# Editing a minibinder against a TNase-like protein

The target is a TNase-like domain-containing protein from Burkholderiales.

Target sequence: MIEAALLCLVVGISDGDTIKVRCADQPQKVIRLAEIDAPEKAQAFGQRSKEMLSTLCFKKQAEIRPSTRDRYGRTVARVICTGTDANAAMVRSGMAWAYTRYLTDPKIQAMEIVAHRERLGLWADANPVPPWEWRKSHSKRS

Starting minibinder: NEEEEEIIELMREFFRLFREALEEYAEALREAASSSSSSSAAARFAAILARLRSDLRYYLRAYEQLLRMLRRYQRQ

In silico complex, binder last:
Amino acid sequence: MIEAALLCLVVGISDGDTIKVRCADQPQKVIRLAEIDAPEKAQAFGQRSKEMLSTLCFKKQAEIRPSTRDRYGRTVARVICTGTDANAAMVRSGMAWAYTRYLTDPKIQAMEIVAHRERLGLWADANPVPPWEWRKSHSKRS
Amino acid sequence: NEEEEEIIELMREFFRLFREALEEYAEALREAASSSSSSSAAARFAAILARLRSDLRYYLRAYEQLLRMLRRYQRQ
Repeated sequence: MIEAALLCLVVGISDGDTIKVRCADQPQKVIRLAEIDAPEKAQAFGQRSKEMLSTLCFKKQAEIRPSTRDRYGRTVARVICTGTDANAAMVRSGMAWAYTRYLTDPKIQAMEIVAHRERLGLWADANPVPPWEWRKSHSKRS
Repeated sequence: NEEEEEIIELMREFFRLFREALEEYAEALREAASSSSSSSAAARFAAILARLRSDLRYYLRAYEQLLRMLRRYQRQ
């Protein structure tokens, strides 16, 4: 299914892979950045990841290219903030992992490999913990 | 198709980077091993091995993701 891209204003940043947008006259909605997984707020690099996404997108026009909805009703999308692909930029800077069981864009994977090679962001840590593993260790906090 | 070719090219680049990393570890370990009985040499050795362990976990995960992408296109 192909959904039309939407132009929206980014009105909030929840963490490094989740934003809140306002699109035309519609109620605000939550967008989950597709194909990436950012450190949790309480996890190492969580605040820096959130700050990077804020720098890229907060209070900017964003093109939302939806692909699906998750089980919480969030729109899962590729997000282009003033010409910058935020999903890709978060991975390329080492502020998010190229993570999904169904990763479809090899460019996202390529950017993680480069970020790892260059020791950017979270890859500067000698023992980076993936957010999906971190969540298992801390699963009862939410 | 073009996406399959892109994944294959990425796999080639991945293995090139992996080989280069292994050569770097081997060189660093040889340099650390040539230092006789020094606590700083032992610390360097331990640091190199810790980084190697972390990078191997990453490389295995990245390899598995690349394989899953390739298999999806080949199953069609």

Every structure and binding outcome here comes from computation, not from experiment.

## Trial 1: leucine 10 to phenylalanine

Changing leucine 10 to phenylalanine in the binder's first helix gives a large predicted loss. Leu10 nestles against the target's Pro106, Gln109, Ala110 and Ile113. The phenylalanine lets go of Pro106, and the binder's Gln65 and Leu66 lose their hold on Gln109. The rigid ring probably fits this spot poorly and disturbs its neighbours, so the starting design remains the incumbent.

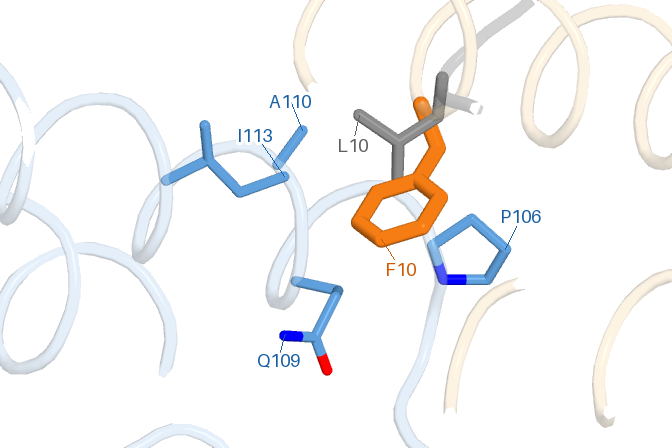
Leucine 10 to phenylalanine beside Pro106, Gln109, Ala110 and Ile113, with the old side chain gray, the new one orange and target residues blue. Throughout, dashed lines are the polar contacts of just the one model drawn; the description keeps to bonds found in a majority of the models.

## Trial 2: methionine 69 to valine

With methionine 69 to valine, in the binder's second helix, predicted binding is reduced. Met69 lies across the target's Leu103, Pro106 and Gln109, where a loop meets a helix. Valine only grazes Leu103 and Gln109. It is still hydrophobic but is likely too short to cover this patch, and the edit is dropped.

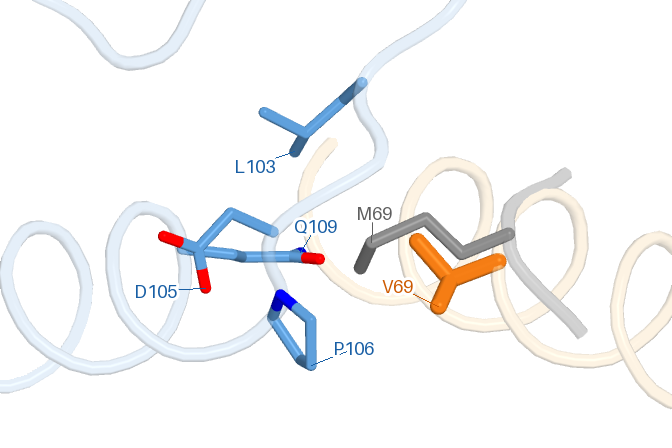
Methionine 69 to valine, with the target's Leu103, Asp105, Pro106 and Gln109.

## Trial 3: methionine 69 to proline

Methionine 69 to proline is predicted to be strongly deleterious. Proline makes no lasting contact with the target. The binder also loses the Glu6 salt bridge to target Lys107 and the hydrogen bonds from Gln65 to target Gln109 and from Arg72 to the target's Leu103 backbone. Proline lacks the backbone NH that a helix relies on, so distortion may compound the lost packing. Met69 stays.

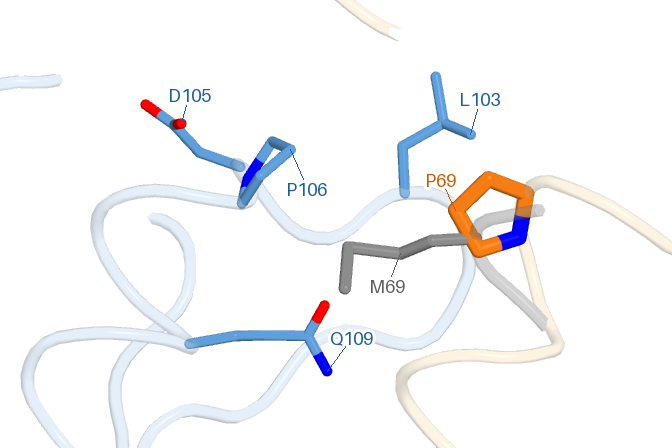
Methionine 69 to proline, shown with target residues Leu103, Asp105, Pro106 and Gln109.

## Trial 4: arginine 72 to lysine

Arginine 72 to lysine leaves predicted binding essentially unchanged. Near the end of the binder's second helix, Arg72 hydrogen-bonds to the target's Leu103 backbone and rests against Thr104, whereas lysine merely brushes Thr104. Elsewhere, binder Glu20 and Glu24 form salt bridges with target Arg117. Either these compensate or the arginine contributes little. The incumbent stands.

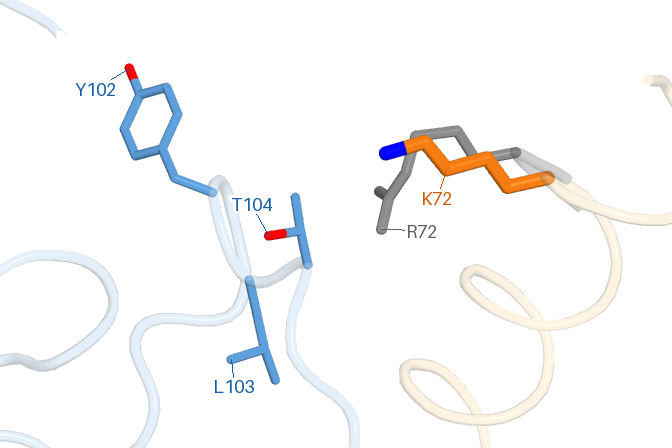
Arginine 72 to lysine next to the target's Tyr102, Leu103 and Thr104.

## Trial 5: methionine 69 to phenylalanine

Methionine 69 to phenylalanine makes a better predicted binder. The ring keeps methionine's contacts with target Leu103, Pro106 and Gln109 and extends to Thr104 and Asp105. Fuller coverage of this loop is a plausible cause, and would fit valine's poor showing.

The binder's Glu20 and Glu24 again pair with target Arg117, though that brought no net gain in trial 4. Meanwhile, binder Leu10 slips off target Ile113, and binder Gln65 loses its hydrogen bond to target Gln109. The Phe69 design becomes the incumbent.

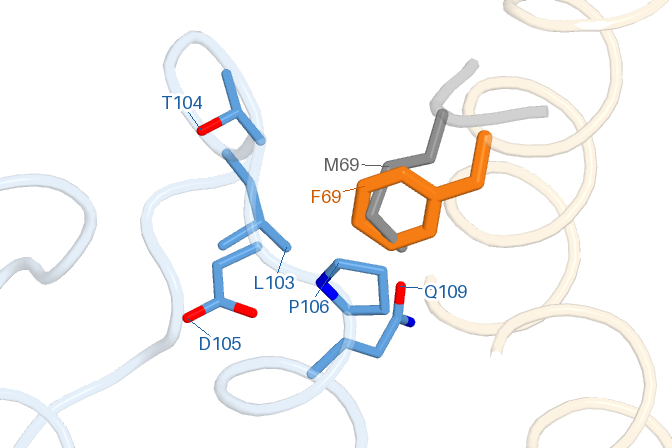
Methionine 69 to phenylalanine among the target's Leu103, Thr104, Asp105, Pro106 and Gln109.

## Trial 6: glutamate 3 to arginine

Glutamate 3 to arginine is predicted to be neutral. At the start of the binder's first helix, neither side chain engages the target consistently, which probably explains why reversing the charge matters so little. Binder Ala62 gains contact with target Ile113, while Phe69 draws away from target Asp105 and Gln109. The edit is not kept.

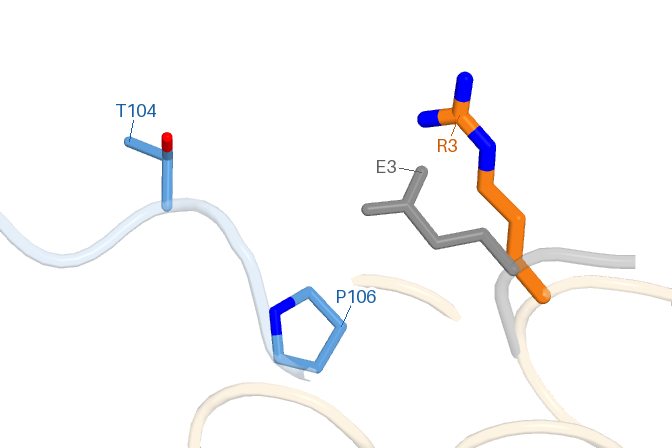
Glutamate 3 to arginine, with the target's Thr104 and Pro106.

## Trial 7: serine 54 to threonine

Predicted binding holds steady after serine 54 to threonine, in the binder's second helix. Ser54 hydrogen-bonds to the backbone of target Ala126. Threonine also has a hydroxyl but only skims the loop of Ala126, Asn127 and Pro128. A new hydrogen bond from binder Arg51 to the target's Asp125 backbone may make up the difference. Ser54 is retained.

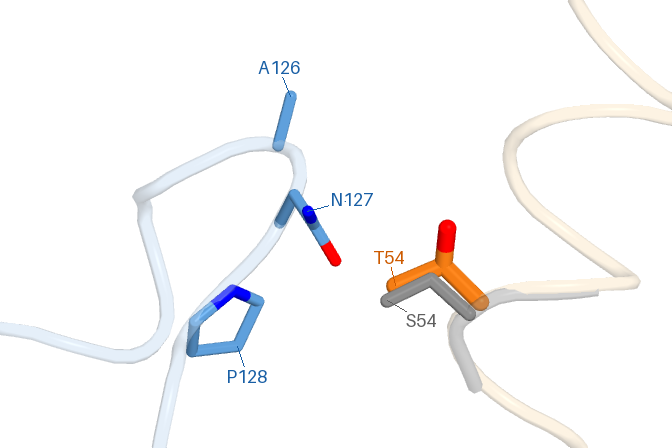
Serine 54 to threonine alongside target residues Ala126, Asn127 and Pro128.

## Trial 8: tyrosine 58 to glutamate

Tyrosine 58 to glutamate yields a far poorer predicted binder. From the second helix, Tyr58 sits against the target's Glu112, His116 and Trp123, with hydrogen bonds to Glu112 and the Ile113 backbone. The glutamate variant cannot be placed reliably on the target, so its contacts are unknown. Removing the ring and bringing a negative charge near target Glu112 could both hurt. The incumbent keeps Tyr58.

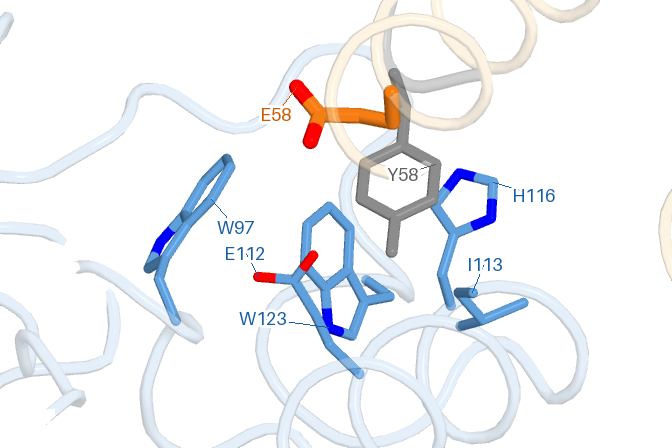
Tyrosine 58 to glutamate, with the target's Trp97, Glu112, Ile113, His116 and Trp123.

## Trial 9: leucine 66 to histidine

Leucine 66 to histidine brings a predicted loss. Leu66, in the binder's second helix, presses against target Gln109, while histidine makes only glancing contact with Gln109 and Ile113. Binder Leu10 also parts from target Ala110. The polar ring seems a poor substitute for leucine's snug packing, even with new hydrogen bonds from binder Tyr25 to target Arg119 and from binder Arg51 to the target's Ala124 backbone. The edit is discarded.

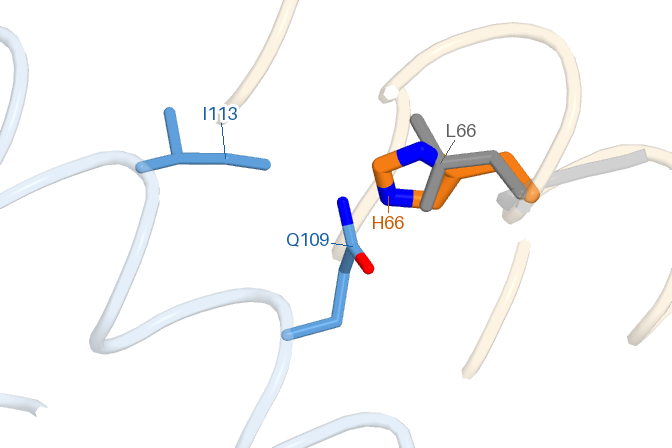
Leucine 66 to histidine near the target's Gln109 and Ile113.

## Trial 10: glutamine 65 to asparagine

Glutamine 65 to asparagine produces no clear predicted gain or loss. In the incumbent's second helix, Gln65 leans on target Leu103 and Gln109. The shorter amide trades that packing for a hydrogen bond to Gln109. Binder Ala62 picks up target Ile113 as Phe69 gives up target Asp105. The exchanges appear to balance, and Gln65 stays.

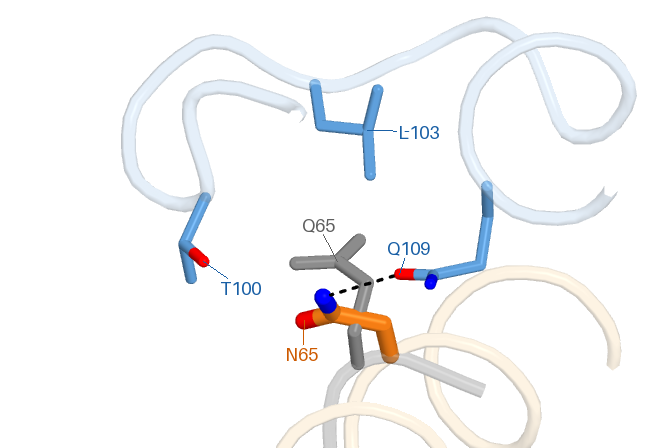
Glutamine 65 to asparagine, shown with target residues Thr100, Leu103 and Gln109.

## Trial 11: alanine 62 to glycine

Predicted binding is reduced by alanine 62 to glycine. Both residues hydrogen-bond to target Gln109 through their backbone, and binder Arg61 even gains contact with target Trp97, so the contacts do not explain the result. Glycine's flexibility may weaken the binder's second helix. Ala62 remains in the incumbent.

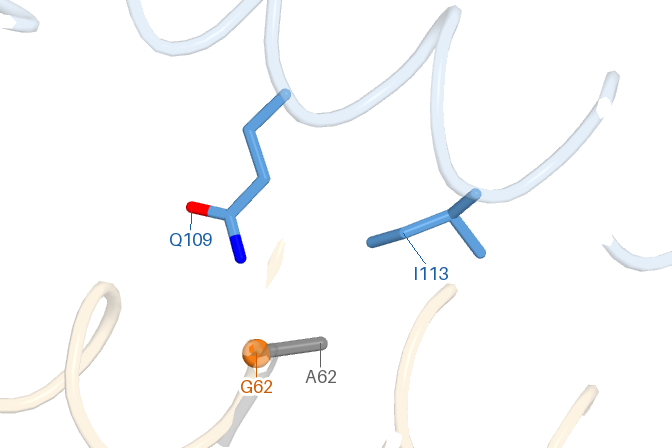
Alanine 62 to glycine beside the target's Gln109 and Ile113.

## Trial 12: leucine 17 to alanine

With leucine 17 to alanine, in the binder's first helix, predicted binding is improved. Leu17 lies against target Arg117, whereas alanine has only faint contact with Arg117 and Ile113. One helical turn away, binder Glu13 now settles against target Ile113 and Val114. Trimming the side chain may let the helix sit more comfortably on the target. This design, carrying Ala17 and Phe69, is the new incumbent.

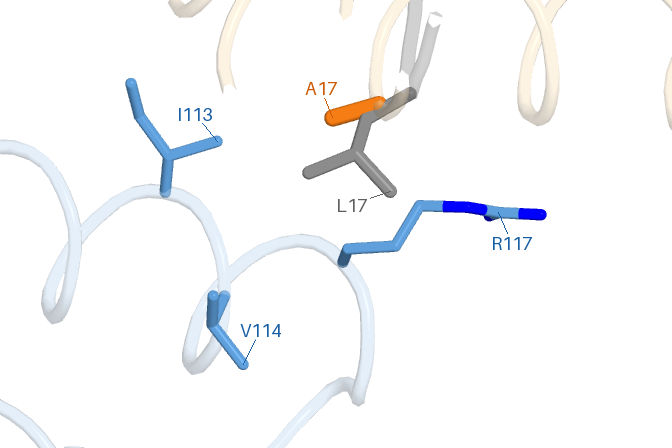
Leucine 17 to alanine, with the target's Ile113, Val114 and Arg117.

## Trial 13: glutamate 6 to leucine

Glutamate 6 to leucine is neutral for predicted binding. Glu6, in the binder's first helix, touches target Pro106 and Lys107 and forms a salt bridge with the lysine, but it also sits near the negatively charged Asp105. Leucine preserves the packing while removing both the attraction and the repulsion, which may roughly cancel. The incumbent is unchanged.

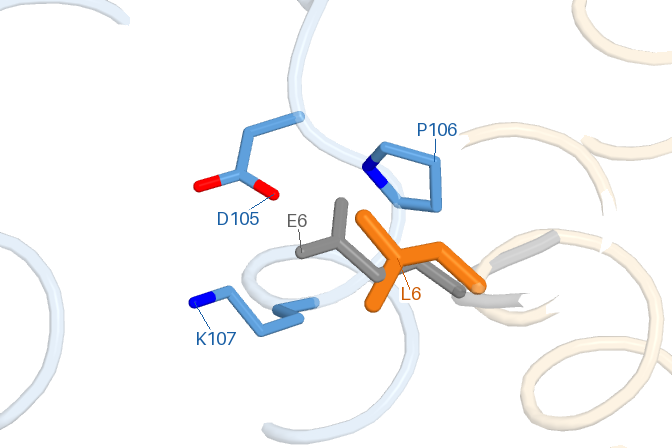
Glutamate 6 to leucine next to target residues Asp105, Pro106 and Lys107.

## Trial 14: tyrosine 58 to phenylalanine

Tyrosine 58 to phenylalanine gives a comparable predicted binder. Without the hydroxyl, the hydrogen bond to target Glu112 disappears, but the ring still meets Glu112, His116 and Trp123 and adds Ile113. Binder Arg61 now forms a salt bridge with Glu112 and reaches target Trp97 and Thr100. Together with trial 8, this suggests that the ring matters more than the hydroxyl. Tyr58 is kept.

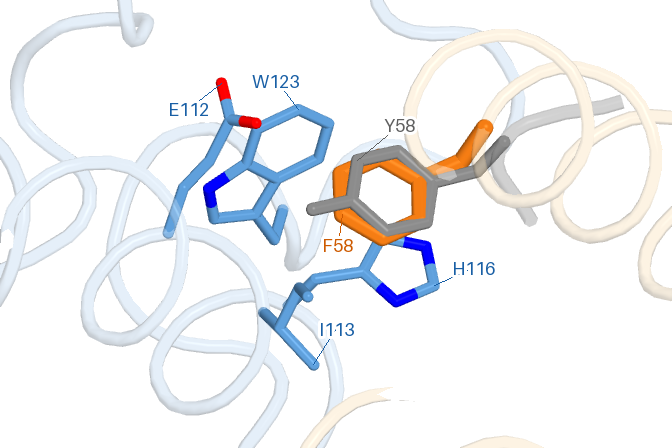
Tyrosine 58 to phenylalanine among the target's Glu112, Ile113, His116 and Trp123.

## Trial 15: glutamate 3 to arginine

Glutamate 3 to arginine, now in the design carrying Ala17, again leaves predicted binding about the same. Unlike the glutamate, this arginine reaches the target, touching Pro106 and hydrogen-bonding to the Thr104 backbone. However, binder Arg72 shifts its own hydrogen bond from that backbone to Leu103's. The new contacts may amount to a reshuffle along the same loop, and Glu3 stays.

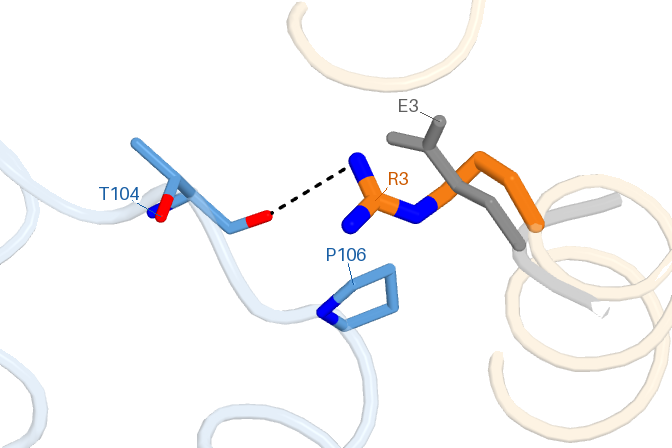
Glutamate 3 to arginine, shown with target residues Thr104 and Pro106.

## Trial 16: phenylalanine 69 to leucine

The edit of phenylalanine 69 to leucine is predicted to be neutral. Leucine covers target Leu103, Thr104, Pro106 and Gln109, giving up only Asp105. Elsewhere, binder Gln65 gains target Thr100, while binder Asp55 loses its packing against target His116 and Arg72 its bond to the target's Thr104 backbone. Position 69 apparently needs hydrophobic bulk of a suitable shape, aromatic or not. Phe69 is retained.

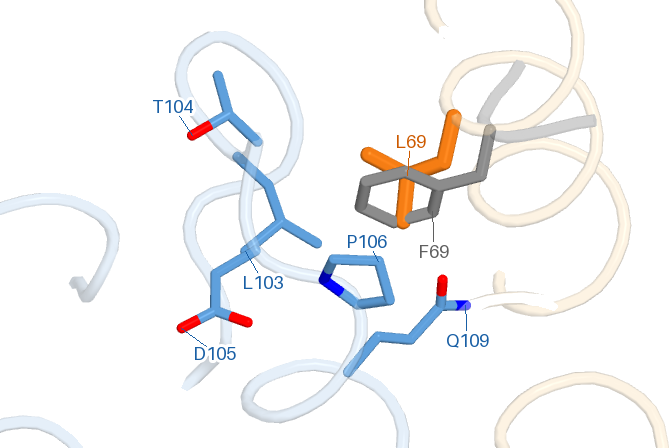
Phenylalanine 69 to leucine, with the target's Leu103, Thr104, Asp105, Pro106 and Gln109.

## Trial 17: glutamate 6 to alanine

After glutamate 6 to alanine, predicted binding is unchanged. Even this small side chain touches target Pro106 and Lys107. As with leucine, the salt bridge to Lys107 and the repulsion from Asp105 vanish together, suggesting that neither charge nor length adds much here. The incumbent keeps Glu6.

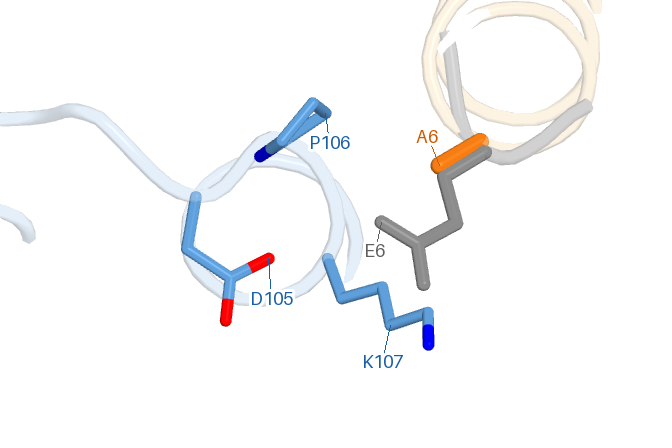
Glutamate 6 to alanine beside the target's Asp105, Pro106 and Lys107.

## Trial 18: arginine 68 to glutamine

Arginine 68 to glutamine makes no appreciable difference to predicted binding. From the binder's second helix, either side chain just grazes target Thr100. The positive charge has no evident partner on the target, so removing it probably costs little. The edit is not carried forward.

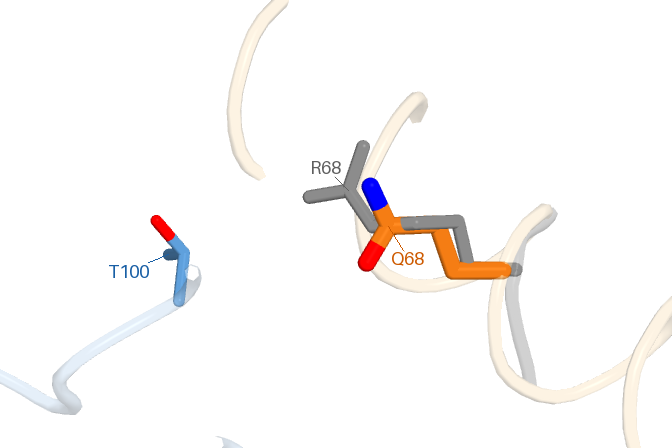
Arginine 68 to glutamine near the target's Thr100.

## Trial 19: arginine 57 to lysine

Arginine 57 to lysine is neither a better nor a poorer predicted binder. In the incumbent's second helix, Arg57 has only a fleeting touch with target Asn127, and lysine has no persistent target contact. There seems to be little to lose at this edge of the interface. The incumbent stands.

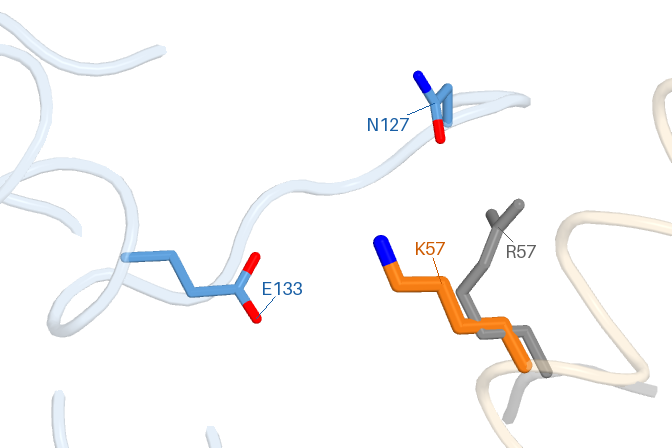
Arginine 57 to lysine, with target residues Asn127 and Glu133.

## The best design

The best design comes from trial 12 and combines methionine 69 to phenylalanine with leucine 17 to alanine. It is a better predicted binder than the starting design, and its interface is modelled with confidence.

Final sequence: NEEEEEIIELMREFFRAFREALEEYAEALREAASSSSSSSAAARFAAILARLRSDLRYYLRAYEQLLRFLRRYQRQ

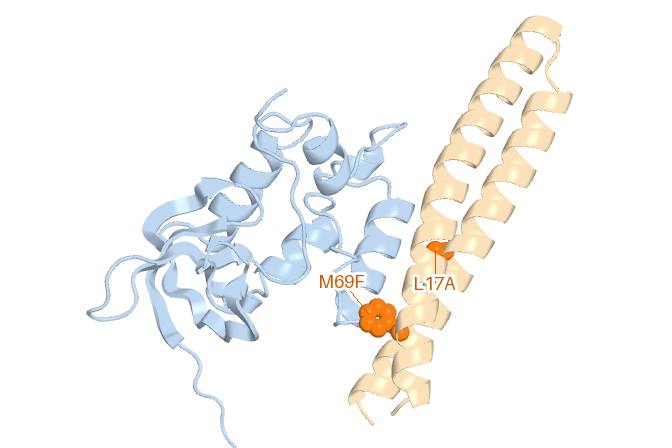
The whole final complex, with the target pale blue, the binder pale orange and the side chains that differ from the start as orange spheres.

## What this target wants from a binder

The predictions favor well-fitted packing along the target's helix from Pro106 to Arg117 and the loop just before it. At binder position 58, they favor an aromatic ring, tyrosine or phenylalanine, against target Glu112, His116 and Trp123. At position 69, phenylalanine or leucine covers target Leu103, Thr104, Pro106 and Gln109. Leucine suits binder positions 10 and 66, near target Gln109, while alanine is preferred to leucine at 17 and to glycine at 62.

The polar positions tested are more forgiving: edits at binder positions 3, 6, 54, 57, 65, 68 and 72 leave predicted binding about the same. The modelled salt bridges from binder Glu20 and Glu24 to target Arg117, and from binder Asp55 to target Arg119, complement the target's positive charges, but no trial tests them directly.

The predictions argue most strongly against glutamate at binder position 58, phenylalanine at 10 and proline at 69. They also disfavor a short valine at 69, a polar histidine at 66 and a flexible glycine at 62.